# Side-chain requirements of a nanobody directed at a Bacteroides G domain-containing protein

The site on this G domain-containing protein from Bacteroides poses a mixed chemical problem. Isoleucines that offer nonpolar contact lie near acidic side chains and accessible backbone groups, so a binder must cover a greasy patch while supplying partners for the polar atoms around it. All structures and changes in binding described here come from computation, not experiment.

Target sequence: MKQTRIICLKGRHNCGKTTTLNYLIDLLEVRINGGTMPTPHKGDRRKVFIYKGLIIGISTYGDTENILTQNCKFFEDNACDIAFSACLTRGKTCAVLDHFAANNPGSTVTSVKKIIETNANMRSQKNLNQATDLLNMI

Starting nanobody: DVQLVESGGGVVQPGGSLRLSCVASGYTSSIVVYGWYRQAPGKEREKVAHIKSDGRTYYADSAKGRFTISRDESKNTVYLQMNSLRPEDTAAYYCRALSERDQEWYWGQGTLVTVSS

In silico complex, binder last:
Amino acid sequence: MKQTRIICLKGRHNCGKTTTLNYLIDLLEVRINGGTMPTPHKGDRRKVFIYKGLIIGISTYGDTENILTQNCKFFEDNACDIAFSACLTRGKTCAVLDHFAANNPGSTVTSVKKIIETNANMRSQKNLNQATDLLNMI
Amino acid sequence: DVQLVESGGGVVQPGGSLRLSCVASGYTSSIVVYGWYRQAPGKEREKVAHIKSDGRTYYADSAKGRFTISRDESKNTVYLQMNSLRPEDTAAYYCRALSERDQEWYWGQGTLVTVSS
């Protein structure tokens, strides 16, 4: 049995990772509780959902090793089956997730590159589209 | 809502054993995981073990090989069998459950375990 399936949204600072993962949170909220998509959330947050019997953790934070250590503690504390995290393309933030998976036999890490949209008028739609792709990985 | 009531704590000598029980009541059919946590005086609460509804288990390093989590579905009860107890296992032990319907964790009131000679 796998312990935790970790999906890391990987990209540079300020490339839309937080926005995309906030859309994922909102999509899950709507799928679970109904209603319509809310106004886009500003800032970073962590959320857990139970969806189709699976425990799904999402953290939009991803900028430092310490923050990634906190993400891993959050996922472990909530017994997540699937964990979505952000991390940076450079530095050691992704290595924190790899270390967490190594210490939890049966866990995996899959990296997904953040899709970058430079046209501001299209950026929101592209981020929502990628969040939908992440949702479909559940 | 879910209510969790722990029992089975007490005083035991090093090397001894205790079995903790956690009885769940209320809307229990959508619980996806039960867990045991502990908090020693002056320390942060830490996970000890969990058991998922599909039977998968997890143990913290401090518990591996000594503690066993198990579940009796017919009694809505989760157990923590604690063997080879050490003074550093002294803590309040808490049961925790995650409900899919409620999208919420529930906590028990705790049961005290003291390991001393």

Numbering runs sequentially along each chain, not by an antibody convention. All mutations are in the nanobody, and target residues are identified as such. Each candidate is built on and compared with the template, the best design so far.

Initially, CDR1 and CDR3 cover target Ile50 and Ile55, CDR2 reaches target Glu76, Ala79 and Asp81, and framework residues hydrogen-bond to the backbone of the neighbouring target helix.

## Lysine 52 to tyrosine, tryptophan 105 to tyrosine

Against the template, the Tyr52/Tyr105 variant loses heavily on predicted affinity. In CDR2, Lys52 forms a salt bridge with target Asp81, lies against target Ala79 and hydrogen-bonds to its backbone. In CDR3, Trp105 touches and hydrogen-bonds to target Asn78. The candidate has no reliable pose. Losing the positive charge is a plausible cause, but the two mutations cannot be separated.

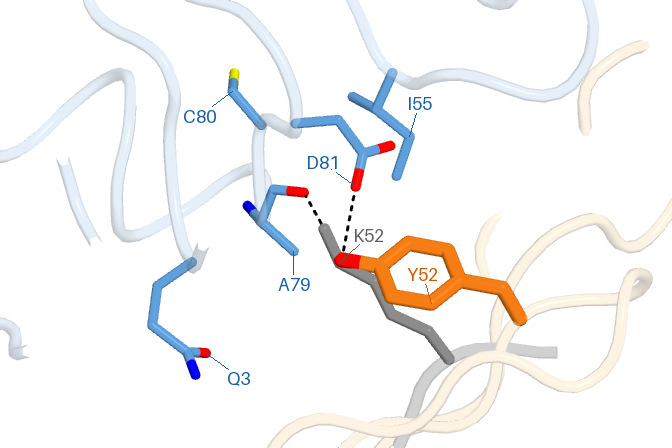
Lysine 52 to tyrosine near target Ala79 and Asp81, with the old side chain gray, the new one orange and target residues blue. The close-ups each come from a single predicted structure, whose polar contacts are dashed; only those that persist from model to model count as bonds in the text.

## Lysine 52 to arginine

Benchmarked against the template, the Arg52 variant ranks far lower for predicted binding. No dependable pose emerges, although the charge is conserved. Arginine's broader, flat guanidinium group may fit poorly where lysine reaches target Ala79 and Asp81.

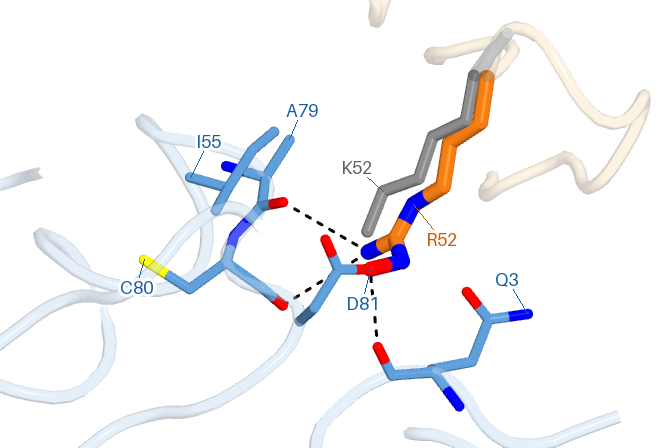
Lysine 52 to arginine beside target Ile55, Ala79 and Asp81.

## Valine 33 to leucine

The binder with Leu33 is a stronger predicted hit than the template. This CDR1 position rests against target Ile55 before and after, and the longer side chain may fill the space better. Elsewhere, Glu100 gains contact with target Tyr51, while framework Tyr37 and Lys47 lose their interactions with target Glu76 and Asp77. Leu33 is carried forward.

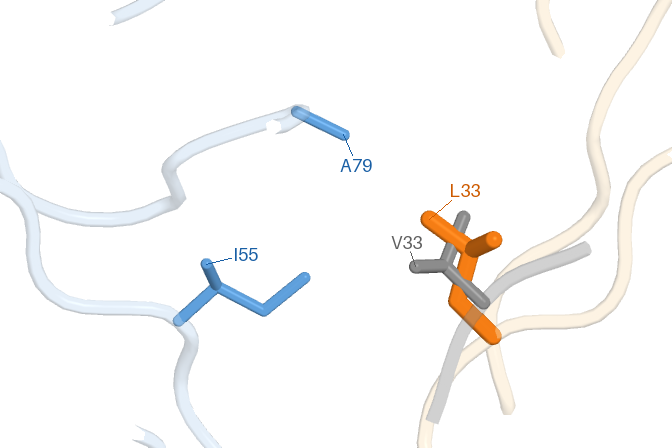
Valine 33 to leucine beside target Ile55 and Ala79.

## Lysine 52 to tyrosine, tyrosine 58 to glycine

The computed effect of Tyr52 with Gly58 on binding is a large reduction from the template. Tyr58 in CDR2 only grazes target Met1 at this stage, whereas Lys52 retains its hold on target Ala79 and Asp81. The candidate cannot be placed reliably. Lysine loss is the likelier cause, though glycine could also loosen the backbone.

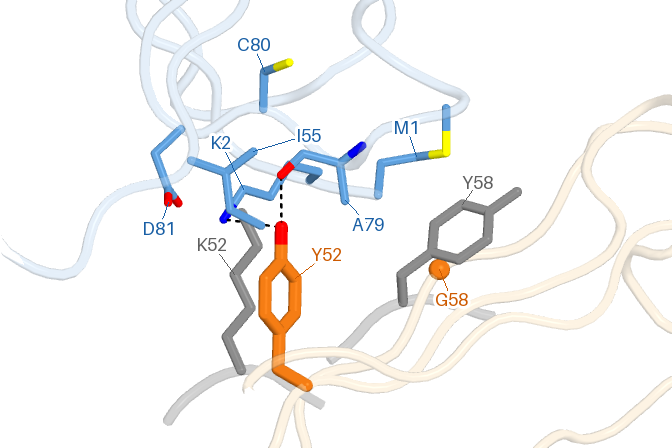
Lysine 52 to tyrosine and tyrosine 58 to glycine near target Met1, Ala79 and Asp81.

## Arginine 56 to lysine

Against the template, the Lys56 variant loses badly on modelled affinity. Arg56 in CDR2 pairs with target Asp81 and hydrogen-bonds to the backbone of target Gln3, whereas lysine makes no lasting contact. Lys52 also lets go of target Ala79, and Glu100 of target Tyr51. New contacts from His50 to target Ala79 and Trp105 to target Asn78 do not compensate. Arginine's reach and multiple hydrogen-bond donors appear to matter beyond its charge.

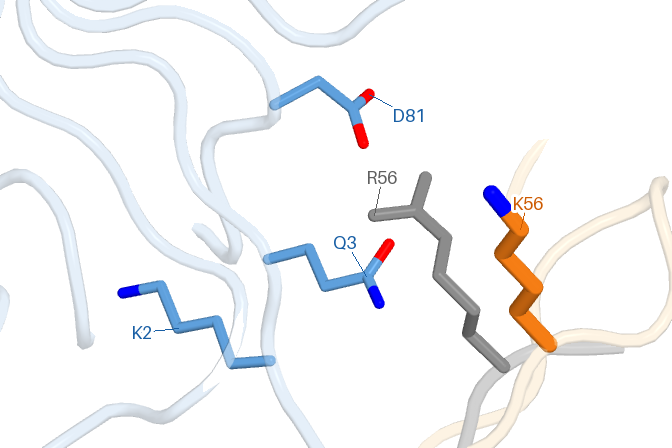
Arginine 56 to lysine near target Lys2, Gln3 and Asp81.

## Threonine 57 to proline, leucine 98 to arginine

The Pro57/Arg98 variant ranks far below the template for predicted binding. Thr57 in CDR2 has no steady target contact, but Leu98 in CDR3 covers target Ile50 and Ile55. The new pose is uncertain. A charge is ill suited to that nonpolar patch, and proline may also distort CDR2.

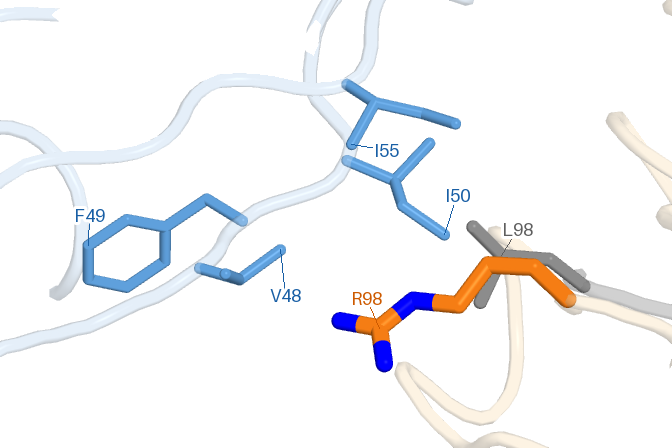
Leucine 98 to arginine beside target Ile50 and Ile55.

## Arginine 56 to threonine, tyrosine 58 to valine

The binder with Thr56 and Val58 is a much weaker predicted hit than the template, and has no trustworthy pose. Short, neutral threonine cannot reproduce the Arg56 salt bridge to target Asp81. That loss probably outweighs any change to the glancing contact of Tyr58 with target Met1.

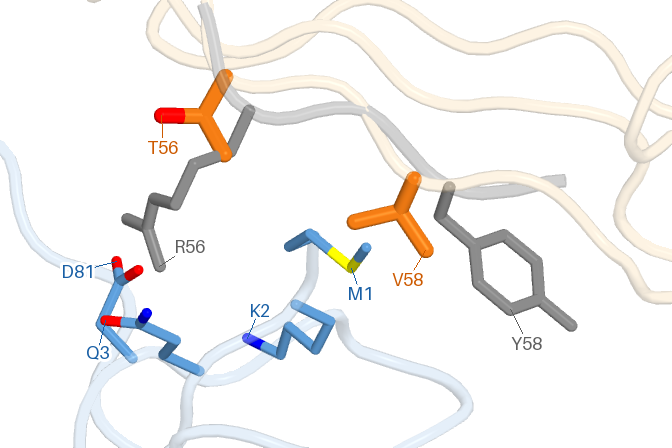
Arginine 56 to threonine and tyrosine 58 to valine near target Met1, Gln3 and Asp81.

## Threonine 57 to isoleucine, glutamate 104 to lysine

The effect of Ile57 with Lys104 on predicted binding is an improvement over the template. Neither CDR2 position 57 nor CDR3 position 104 holds the target before or after, and Leu33 loses contact with target Ile55. The contacts therefore do not explain the gain. Both mutations enter the template.

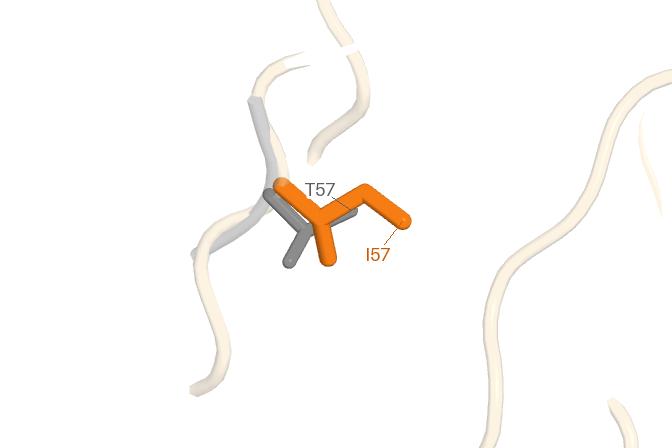
Threonine 57 to isoleucine, with no target residue close enough to be drawn.

## Arginine 56 to asparagine, glutamate 100 to aspartate

Against the template, the Asn56/Asp100 variant loses greatly on computed affinity. Arg56 pairs with target Asp81, while Glu100 in CDR3 lies along target Ile50 and Tyr51 and hydrogen-bonds to the backbone of target Lys52 and Gly53. The candidate's placement is unresolved. Asparagine removes a charge and aspartate shortens the reach, so either could be responsible.

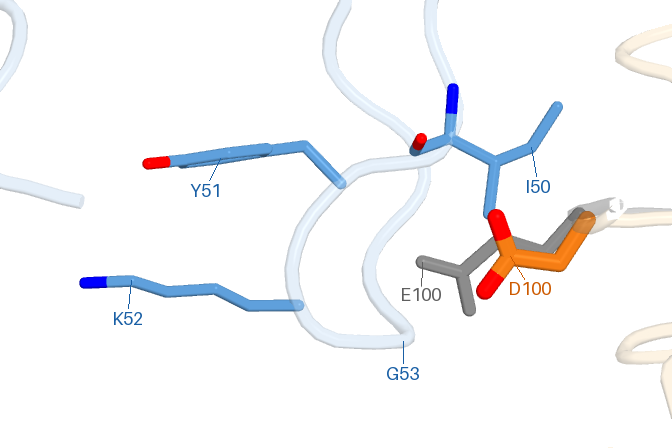
Glutamate 100 to aspartate near target Ile50, Tyr51, Lys52 and Gly53.

## Valine 32 to leucine, serine 99 to arginine

Benchmarked against the template, the Leu32/Arg99 variant ranks much lower for expected binding. Val32 in CDR1 nestles against target Ile50, Gly53 and Ile55, and Ser99 in CDR3 just brushes target Ile50. No credible pose results, possibly because the larger side chains crowd this patch.

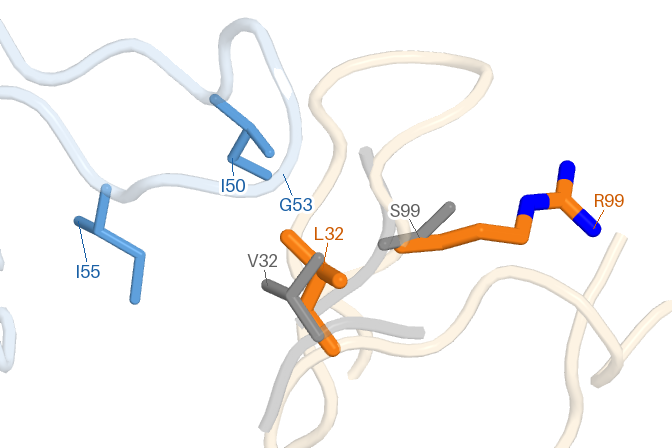
Valine 32 to leucine and serine 99 to arginine near target Ile50, Gly53 and Ile55.

## Lysine 52 to arginine, in the Leu33/Ile57/Lys104 template

The binder with Arg52 is a far weaker predicted hit than the template. Here arginine keeps the salt bridge to target Asp81 and the backbone hydrogen bond to target Ala79, but loses lysine's close packing against that alanine. This suggests that shape matters even when the polar bonds survive.

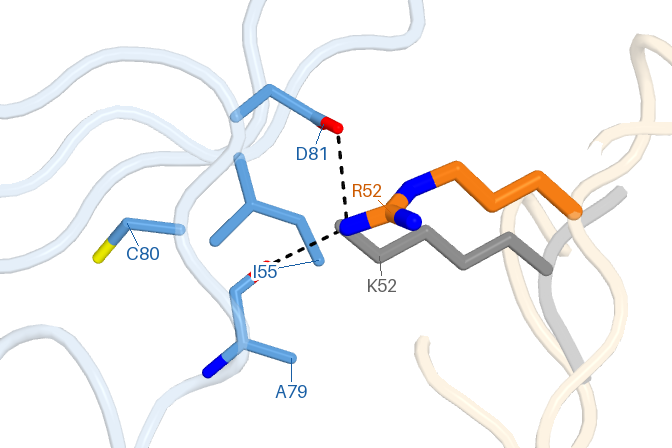
Lysine 52 to arginine near target Ala79, Cys80 and Asp81.

## Arginine 56 to threonine, glutamine 103 to phenylalanine

The modelled effect of Thr56 with Phe103 is a large reduction in binding relative to the template. Gln103 in CDR3 rests against target Ile32 and Ile50 and hydrogen-bonds to the latter's backbone. Phenylalanine's ring cannot make that bond, and threonine forfeits the salt bridge to target Asp81. Without a reliable pose, their contributions remain unclear.

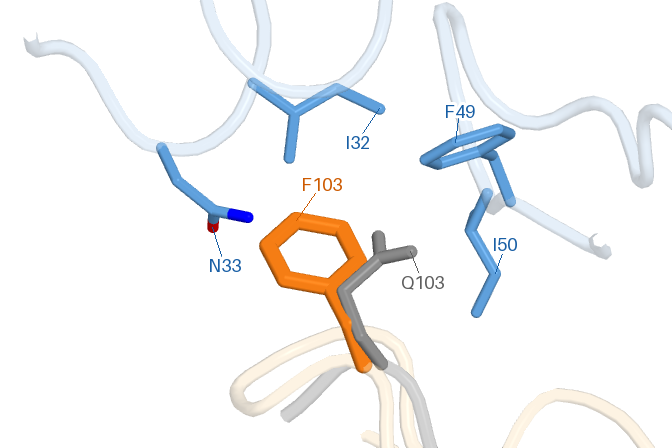
Glutamine 103 to phenylalanine beside target Ile32 and Ile50.

## Glutamine 103 to valine, tryptophan 105 to asparagine

Against the template, the Val103/Asn105 variant loses by a wide margin on predicted affinity, and its pose is doubtful. Trp105 now only skims target Asn78, so the likelier cost is replacing Gln103 with a short side chain unable to hydrogen-bond to target Ile50.

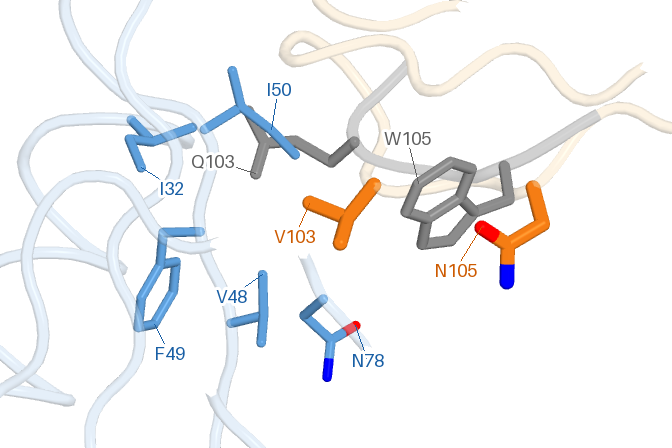
Glutamine 103 to valine and tryptophan 105 to asparagine, laid onto the template's pose near target Ile50 and Asn78.

## Leucine 98 to isoleucine, glutamine 103 to leucine

The Ile98/Leu103 variant ranks far below the template for computed binding, with no settled pose. Both replacements are nonpolar, like the target isoleucines that Leu98 and Gln103 cover. However, isoleucine branches closer to the backbone and may fit differently, while leucine lacks the amide that bonds to target Ile50.

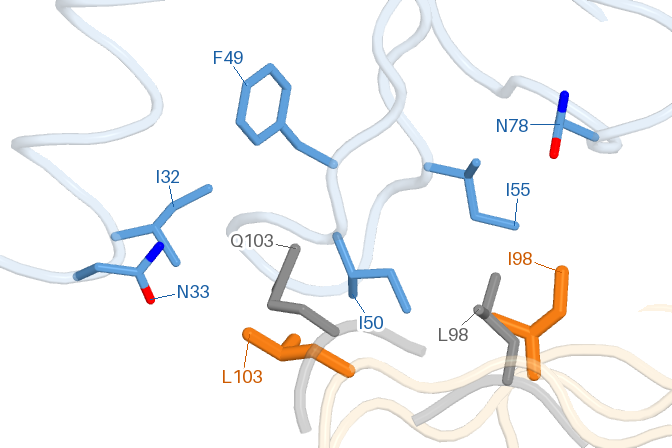
Leucine 98 to isoleucine and glutamine 103 to leucine near target Ile32, Ile50 and Ile55.

## Serine 99 to lysine, glutamine 103 to phenylalanine

The binder with Lys99 and Phe103 is a much weaker predicted hit than the template and cannot be positioned with confidence. Ser99 makes only marginal contact with target Ile50. Losing the Gln103 hydrogen bond is again a plausible cause, although a long, charged neighbour may also disturb CDR3.

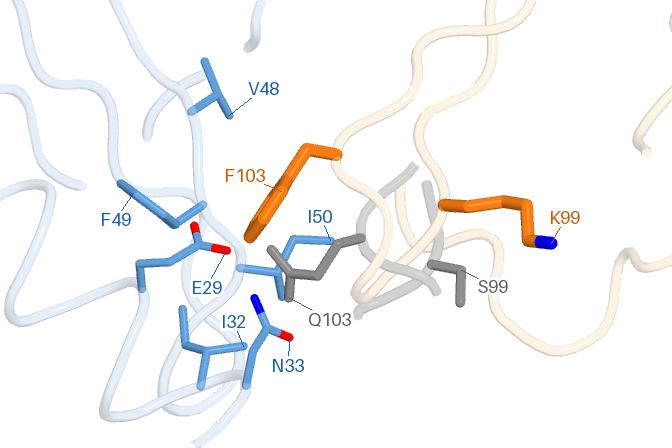
Serine 99 to lysine and glutamine 103 to phenylalanine near target Ile32, Phe49 and Ile50.

## Aspartate 102 to threonine, tryptophan 105 to serine

The effect of Thr102 with Ser105 on predicted binding is an improvement over the template. CDR3 position 102 has no steady target contact in either form, and serine gives up tryptophan's faint contact with target Asn78. Elsewhere, Leu33 now meets target Ile55 and Ala79, and Tyr37 regains its hydrogen bond to the backbone of target Asp77. The pair may let the nanobody seat more closely, and both mutations are retained.

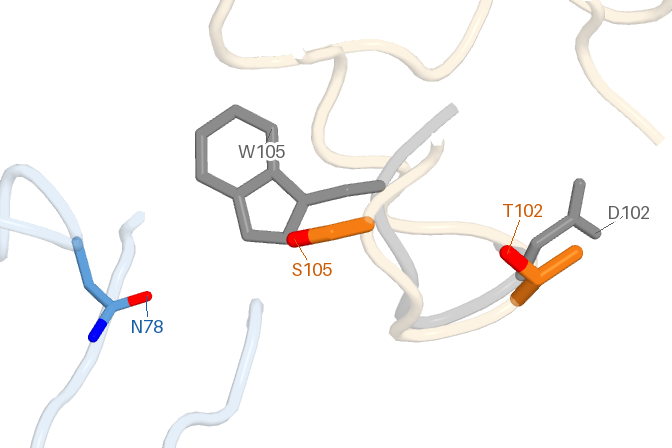
Aspartate 102 to threonine and tryptophan 105 to serine, with target Asn78.

## Leucine 33 to alanine, lysine 52 to tyrosine

Against the template, the Ala33/Tyr52 variant loses heavily on expected affinity and yields no dependable pose. Alanine is probably too short to span target Ile55 and Ala79 as Leu33 does, and tyrosine cannot supply the Lys52 salt bridge to target Asp81.

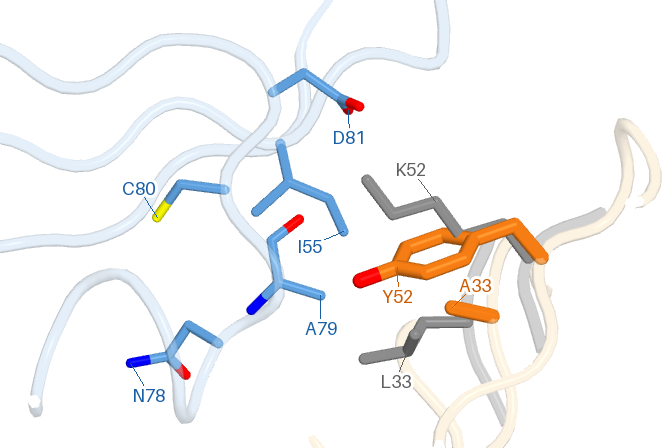
Leucine 33 to alanine and lysine 52 to tyrosine, laid onto the template's pose near target Ile55, Ala79 and Asp81.

## Valine 32 to alanine, serine 99 to leucine

Benchmarked against the template, the Ala32/Leu99 variant ranks lower for predicted binding. Ala32 still meets target Ile50 and Ile55 but no longer reaches target Gly53, and Leu99, like serine, merely brushes target Ile50. Leu33 also loses target Ile55, and Glu100 its backbone hydrogen bond to target Gly53. Together these changes suggest a looser fit.

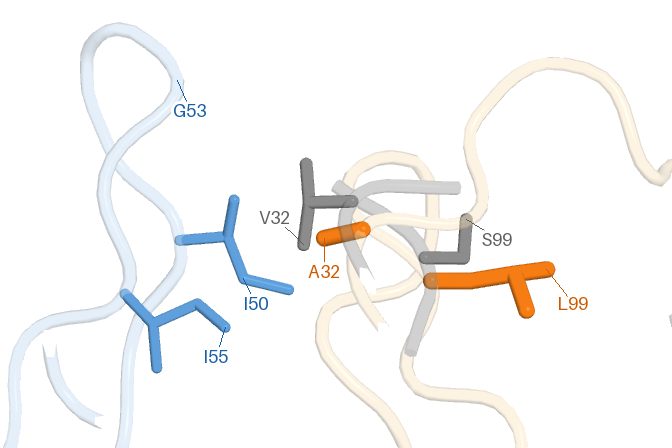
Valine 32 to alanine and serine 99 to leucine near target Ile50, Gly53 and Ile55.

## Final design and requirements of the site

The best design carries Leu33, Ile57, Thr102, Lys104 and Ser105. It is predicted to bind far better than the starting nanobody, with a confidently modelled interface.

Final nanobody: DVQLVESGGGVVQPGGSLRLSCVASGYTSSIVLYGWYRQAPGKEREKVAHIKSDGRIYYADSAKGRFTISRDESKNTVYLQMNSLRPEDTAAYYCRALSERTQKSYWGQGTLVTVSS

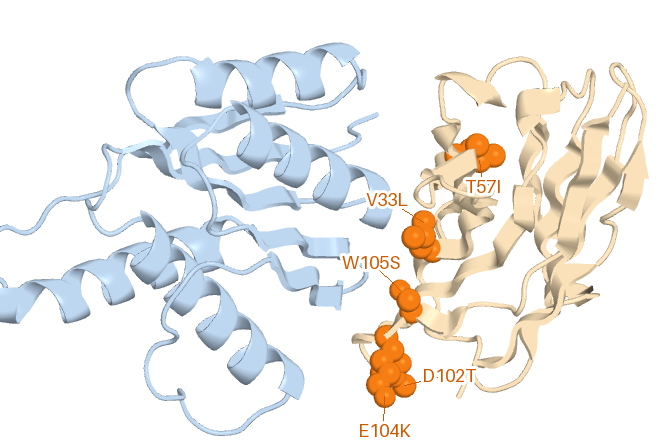
The final complex, with the target pale blue, the nanobody pale orange and the side chains that differ from the start as orange spheres.

The predictions favor medium-sized aliphatic side chains over target Ile50 and Ile55, supplied by Val32, Leu33 and Leu98. At target Asp81 they favor two distinct cations, Lys52 and Arg56, and exchanging either for the other basic residue is costly. Glu100 and Gln103 appear to need both length and a polar tip to reach the target backbone, although they are mutated only in pairs. Tyr37, Lys47, Tyr58 and Arg96 hydrogen-bond to the target helix at Glu76 to Asn78, and His50 touches target Ala79. Of these, only Tyr58 is varied, and never alone.

Positions 57, 102, 104 and 105 offer room for change outside the final contacts. The predictions argue against replacing Lys52 or Arg56 and, less directly, against resizing Val32, placing charge on the isoleucine patch or trading the Gln103 amide for a purely hydrophobic side chain.